The target is the bacterial endoribonuclease YbeY.

Target sequence: MDSDSQPFIELTTEDSTFRIDPLKVESLTRIICTGLGVDTFELSWDFVDDEAMQQLNRQYREKNTSTDVLSFPQQEWEEPLEFIAPEWPLADSDEDDEDLPPEMLGDVVISPNVALKNARSIGHSLDREVCFLLVHGILHLCGHDHLVPEEEERMTREQQAIMKYLEAVDGAPLWTHCATVEV

Starting minibinder sequence: PLTPEQKRLLRKLRRLKFRLLLFSILFNTKNKGDEEAIREGNRIFDEMDRMIDELIEEVKEAA

All structures and binding outcomes described here are computational predictions, not experimental measurements.

The first step makes the mutations Arg15Glu and Arg19Gln in the binder's first helix. Both arginines form salt bridges with target Asp107. Arg19 also pairs with target Asp46, while Arg15 hydrogen-bonds to target Ser44 and lies against Gln74 and Met104. Computed binding goes down, and the starting design remains the template, the best design so far. The variant cannot be placed reliably on YbeY, plausibly because it removes positive charge from an acidic patch and adds a negative one.

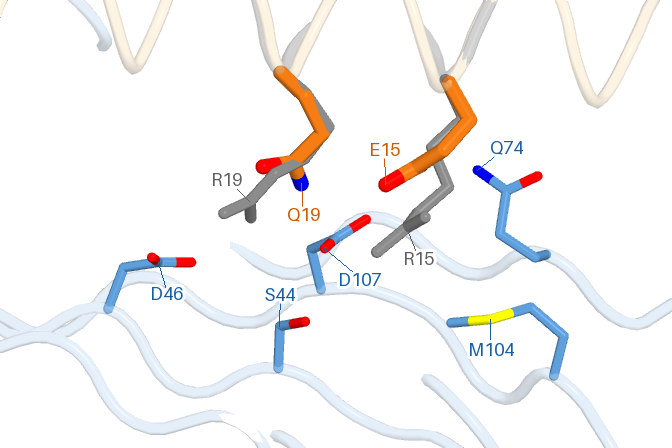
Arg15Glu and Arg19Gln overlaid on the template's pose, with old side chains gray, new ones orange, and target Ser44, Asp46, Gln74, Met104 and Asp107 blue. Throughout, dashed lines are the polar contacts of just the one model drawn; the text follows the consensus of the predictions, so the two can differ.

The second step combines Arg19Ala with Lys32Gly, replacing the partner of target Asp46 and Asp107 and a loop lysine that grazes target Glu51. The pair is predicted to weaken binding and is discarded. No dependable binding mode emerges. The lost charge at binder position 19 is a likely cause, although the glycine may contribute.

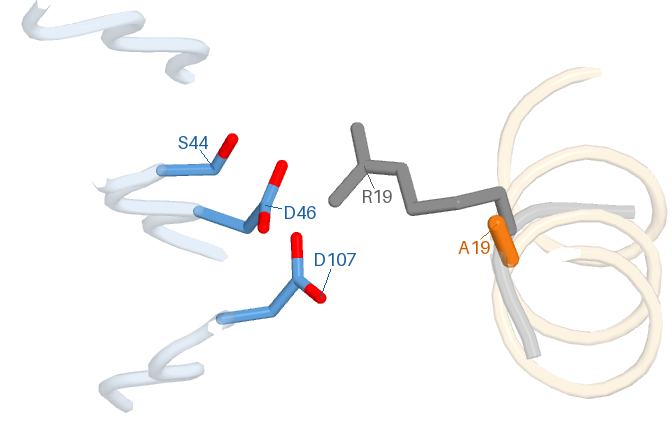
Arg19Ala overlaid on the template's pose, near target Ser44, Asp46 and Asp107.

The third step introduces Arg8Tyr, Arg15Met, Phe18Ile and Arg19Lys. In the template, Arg8 has no lasting contact, Phe18 rests on target Phe72 and Asp107, and Arg15 and Arg19 engage the acidic patch. Predicted binding is essentially unchanged, so the template stands. The variant's position is too uncertain to show whether the mutations are individually neutral or offset one another.

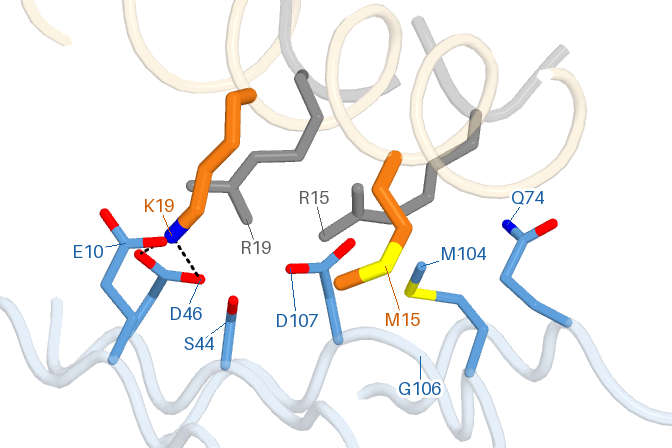
Arg15Met and Arg19Lys among target residues including Glu10, Ser44, Asp46 and Asp107.

In the fourth step, Arg15Leu and Arg19Lys replace the same arginines, alongside Leu21Val and Leu22Phe. Binder Leu21 lies against target Gln59 and Tyr60, and Leu22 against target Asp46. These mutations are predicted to destabilize the complex and are not kept. Their contacts cannot be assigned, but losing Arg15 while reshaping two nonpolar side chains may spoil the fit of the helix.

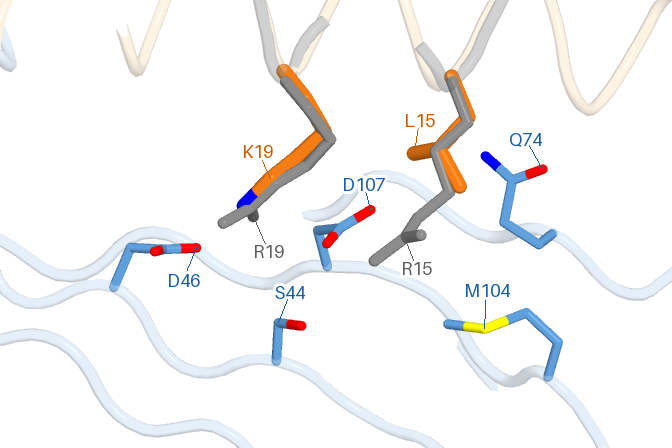
Arg15Leu and Arg19Lys overlaid on the template's pose, near target Ser44, Asp46, Gln74, Met104 and Asp107.

The fifth step makes Arg11Gly, Leu22Val, Leu26Ile and Thr29Val. The original residues meet target Gln74, Asp46, Glu14 and, only marginally, Asp49, respectively. Computed binding stays about level, and the template is retained. Gly11 hardly reaches the target, Val22 keeps the contact with target Asp46, Ile26 shifts to target Val48, and Val29 settles against target Glu51 and Ala52. New packing at position 29 may compensate for what is lost at position 11.

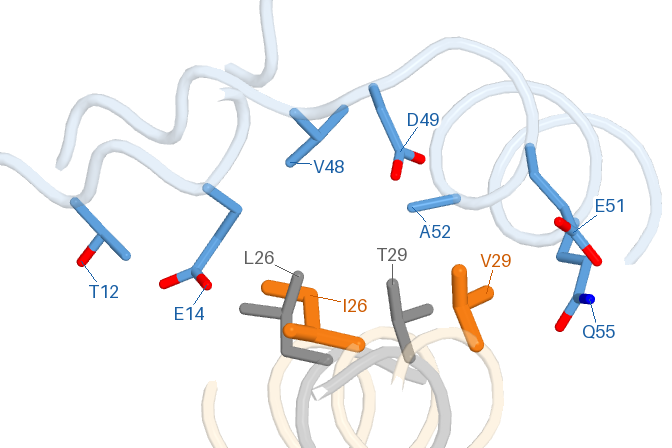
Thr29Val and Leu26Ile with target residues including Glu14, Val48, Asp49, Glu51 and Ala52.

The sixth step pairs Arg15Ala with Phe18Ile. Both original side chains contact target Asp107, with Arg15 also reaching Ser44, Gln74 and Met104, and Phe18 reaching Phe72. Predicted binding is reduced, and the pair is set aside. No reliable arrangement is found, perhaps because the arginine's interactions are removed with nothing added to replace them.

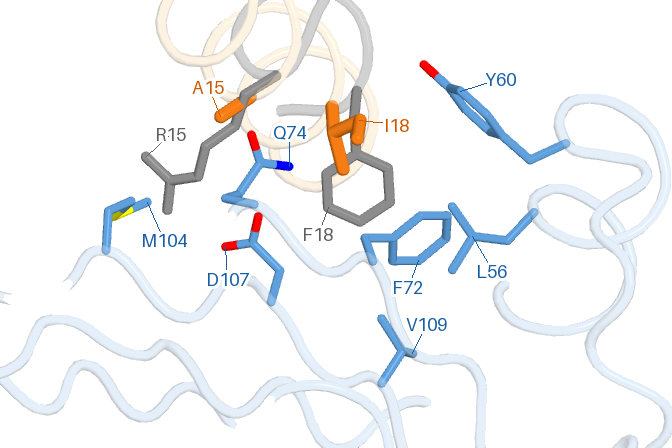
Arg15Ala and Phe18Ile with target residues including Tyr60, Phe72, Gln74, Met104 and Asp107.

The seventh step is the single mutation Thr29Ile, at a residue that only brushes target Asp49. Computed binding goes up, and this variant becomes the template. Ile29 packs against Glu51 and Ala52 on a target helix, while binder Arg15 gains a salt bridge with target Glu10 and packing against Asp107. The gain belongs to this one mutation, probably because a larger nonpolar side chain covers the alanine methyl group and the aliphatic part of the glutamate better than threonine does.

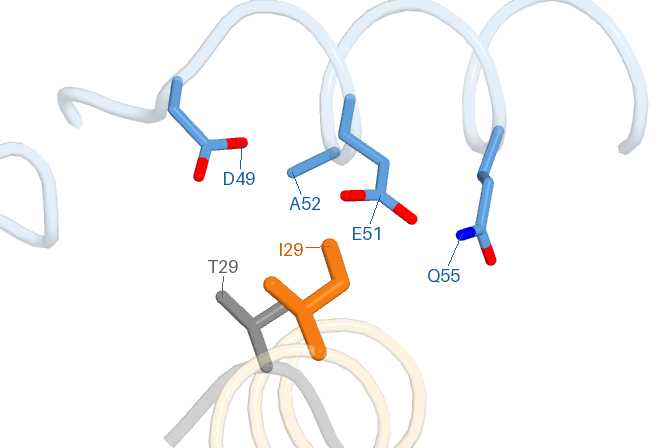
Thr29Ile beside target Asp49, Glu51, Ala52 and Gln55.

The eighth step applies Phe18Ile and Arg19Lys, replacing the ring that rests on target Phe72 and Asp107 and the arginine paired with target Asp46 and Asp107. Together they are predicted to stabilize the complex, and both are carried forward. Ile18 still meets target Phe72, and Lys19 keeps the salt bridges while adding a hydrogen bond to target Ser44. Binder Arg15 releases Ser44, trades target Glu10 for Glu42, and packs against Gln74 instead of Asp107, while binder Lys12 reaches target Met104. Keeping the charge at position 19 and nonpolar character at position 18, with smaller side chains, may let the helix seat better, but neither mutation is tested alone.

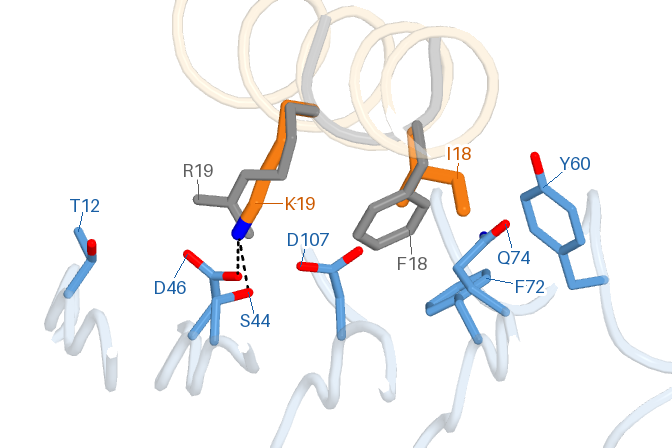
Arg19Lys and Phe18Ile with target residues including Ser44, Asp46, Phe72 and Asp107.

The ninth step comprises Arg8Gln, Leu21Met, Ile25Glu and Lys32Met. In the current template, Arg8 pairs with target Glu42, lies against Pro101 and hydrogen-bonds to the Pro102 backbone. Binder Leu21 covers target Leu56, Gln59 and Tyr60, Ile25 covers target Ala52, Gln55 and Leu56, and Lys32 pairs with target Glu51. Computed binding drops sharply, and the variant is rejected. It has no trustworthy placement. Burying a glutamate against target Ala52 and Leu56 would be costly, as would losing the salt bridges, but these effects cannot be separated.

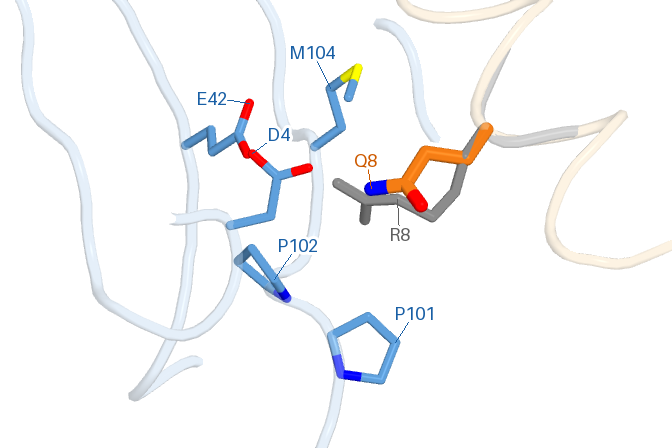
Arg8Gln overlaid on the template's pose, near target Asp4, Glu42, Pro101, Pro102 and Met104.

The tenth step, Asp46Ala, concerns the binder's own Asp46, which sits in its second helix with no persistent target contact. Predicted binding is about the same, and the template is kept. The alanine also stays clear of YbeY, which probably explains the result, although binder Ile18 gains contact with target Tyr60 and binder Leu21 loses target Gln59.

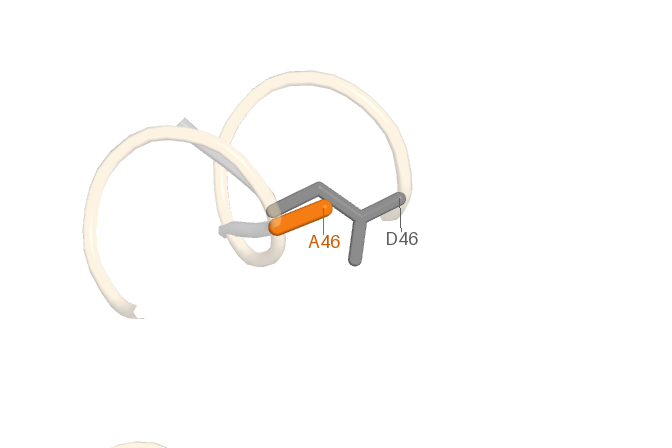
The binder mutation Asp46Ala, with no target residue close enough to be drawn.

The eleventh step makes Arg11Tyr, Arg14Leu, Ile18Lys and Leu21Thr. Binder Arg11 hydrogen-bonds to the backbone of target Gln74 and lies against Gln74 and Met104, whereas Arg14 only skims Gln74. Binder Ile18 meets target Phe72, and Leu21 meets target Leu56, Gln59 and Tyr60. The set is predicted to weaken binding greatly and is dropped. Its contacts are unresolved, but a charged and a polar side chain are likely to be poor partners for this aromatic and aliphatic surface, and the loss of Arg11 may add to the cost.

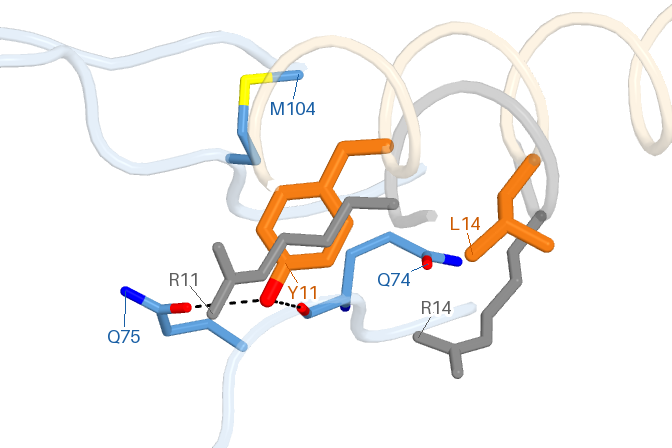
Arg11Tyr and Arg14Leu beside target Gln74, Gln75 and Met104.

The twelfth step introduces Glu5Trp, Arg8Tyr, Arg15Ala and Leu26Lys. Binder Glu5 has no stable contact, and Arg8 engages target Glu42, Pro101 and Pro102. Binder Arg15 pairs with target Glu42 and Asp107 and touches Gln74 and Met104, while Leu26 rests on target Glu14. Predicted binding is improved, and all four mutations enter the template.

Trp5 now lies against target Leu100 and Pro101 and hydrogen-bonds to the Asp99 backbone. Tyr8 hydrogen-bonds to target Glu42 and packs against it and against Pro101, Pro102 and Met104. Binder Pro4 joins them on this target loop, and Arg11 extends to target Gln75. Ala15 retains only target Gln74, while Lys26 forms salt bridges with target Glu14 and Asp46. In exchange, binder Lys19 loses its bridge to target Asp46, Lys12 leaves target Met104, and Leu21 leaves target Gln59. Aromatic rings pack well against prolines, and lysine suits an acidic neighborhood, so the new interactions may outweigh the removal of Arg15. This would explain why Arg15Ala is tolerated here although it accompanies a decline in the sixth step.

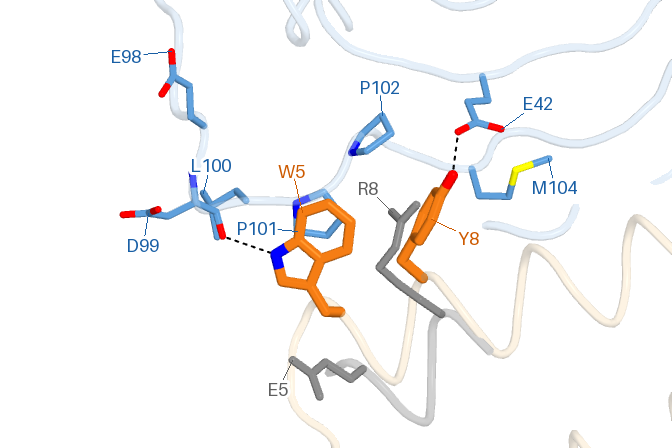
Arg8Tyr and Glu5Trp with target residues including Glu42, Asp99, Leu100, Pro101, Pro102 and Met104.

The thirteenth step makes Leu13Phe in the binder's first helix and Glu58Ala in its second, neither position being in regular contact with YbeY. Computed binding holds about steady, and neither is adopted. The new side chains also make no lasting contact, which is the likely reason.

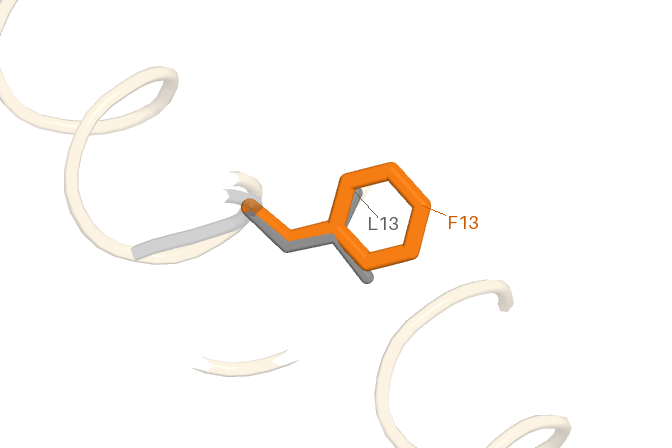
Leu13Phe, with no target residue within drawing distance.

The fourteenth step, Pro1Gly, changes the binder's N-terminal residue, which has no settled partner on the target. Predicted binding is effectively unaltered, and the template stays. Glycine finds no partner either, suggesting that this position contributes little.

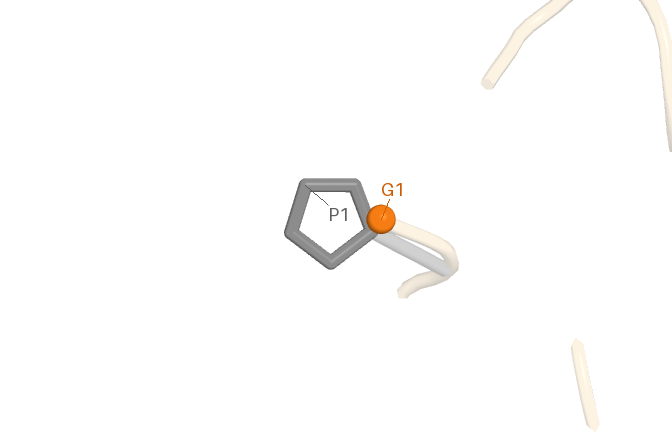
Pro1Gly, with no target residue near enough to appear.

The fifteenth step combines Arg11Lys, Leu21Ile, Ile29Val and Lys32His. Binder Arg11 hydrogen-bonds to the target Gln74 backbone and lies along Gln74, Gln75 and Met104. Leu21 covers target Leu56 and Tyr60, Ile29 covers target Glu51, Ala52 and Gln55, and Lys32 pairs with target Glu51. The combination is predicted to destabilize the complex and is not retained. Lys11 exchanges the backbone hydrogen bond for one to target Gln75, Ile21 keeps only target Tyr60, Val29 keeps only target Glu51, and His32 disengages. Several modest losses appear to add up, despite a new salt bridge between binder Lys19 and target Glu10.

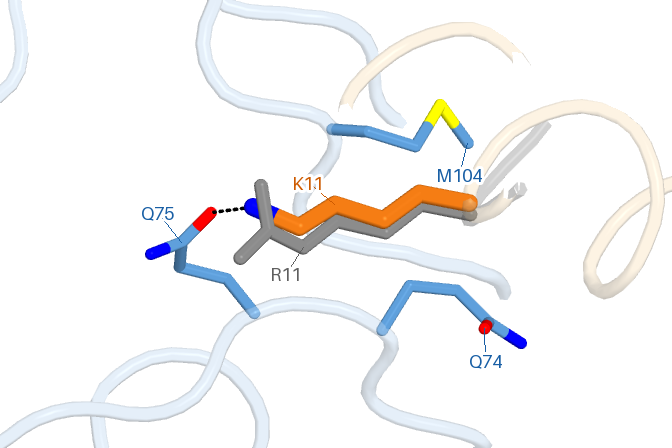
Arg11Lys beside target Gln74, Gln75 and Met104.

The sixteenth step, Ile29Lys, replaces the side chain covering target Glu51, Ala52 and Gln55. Computed binding goes down, so isoleucine stays. Lys29 gives up that packing for a salt bridge with target Asp49, while binder Lys26 loses its bridge to target Asp46 and Lys19 gains one to target Glu10. Even among acidic residues, this position seems to benefit more from nonpolar packing than from an ion pair.

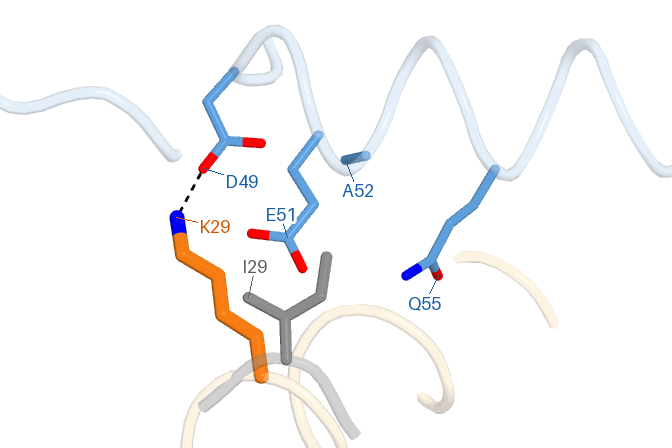
Ile29Lys beside target Asp49, Glu51, Ala52 and Gln55.

The seventeenth step makes Asn31Phe, at a residue without a consistent target contact, and Lys32Arg, at the partner of target Glu51. There is no appreciable change in predicted binding, and the template is kept. Phe31 remains unengaged and Arg32 preserves the salt bridge, suggesting that either basic residue serves.

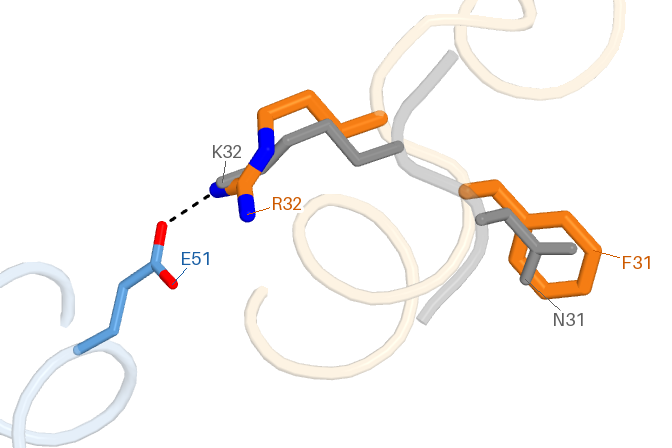
Lys32Arg and Asn31Phe with target Glu51.

The best design overall is the template from the twelfth step, which carries Glu5Trp, Arg8Tyr, Arg15Ala, Phe18Ile, Arg19Lys, Leu26Lys and Thr29Ile. Its computed binding is far better than that of the starting design, and its interface is predicted with confidence.

Final minibinder sequence: PLTPWQKYLLRKLRALKIKLLLFSIKFNIKNKGDEEAIREGNRIFDEMDRMIDELIEEVKEAA

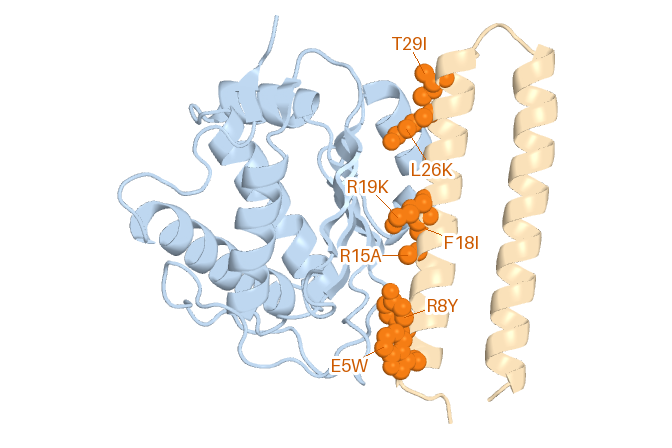
The whole final complex, with the target pale blue, the binder pale orange, and side chains that differ from the start as orange spheres.

The predictions favor a binder whose first helix matches the alternating nonpolar and acidic surfaces of YbeY. Near its N-terminus, they favor aromatic residues at positions 5 and 8 against the target loop from Asp99 to Met104, though the evidence comes from a group of mutations, with Arg11 retained beside target Gln74. Aliphatic residues at binder positions 18, 21, 22, 25 and 29 carry the nonpolar contact with target Phe72, Val109 and the helix from Glu51 to Tyr60, and isoleucine at 29 has the most direct support. Positive charges suit binder position 12 near target Glu42, 19 near Asp107, 26 near Glu14 and Asp46, and 32 near Glu51.

The predictions argue against removing the charge at binder position 19, giving up Arg15 without compensating contacts, placing polar or charged residues at 18, 21, 25 or 29, and trimming several interface side chains together, although most of these cautions rest on combined mutations. The changes tried away from the interface leave computed binding about where it is.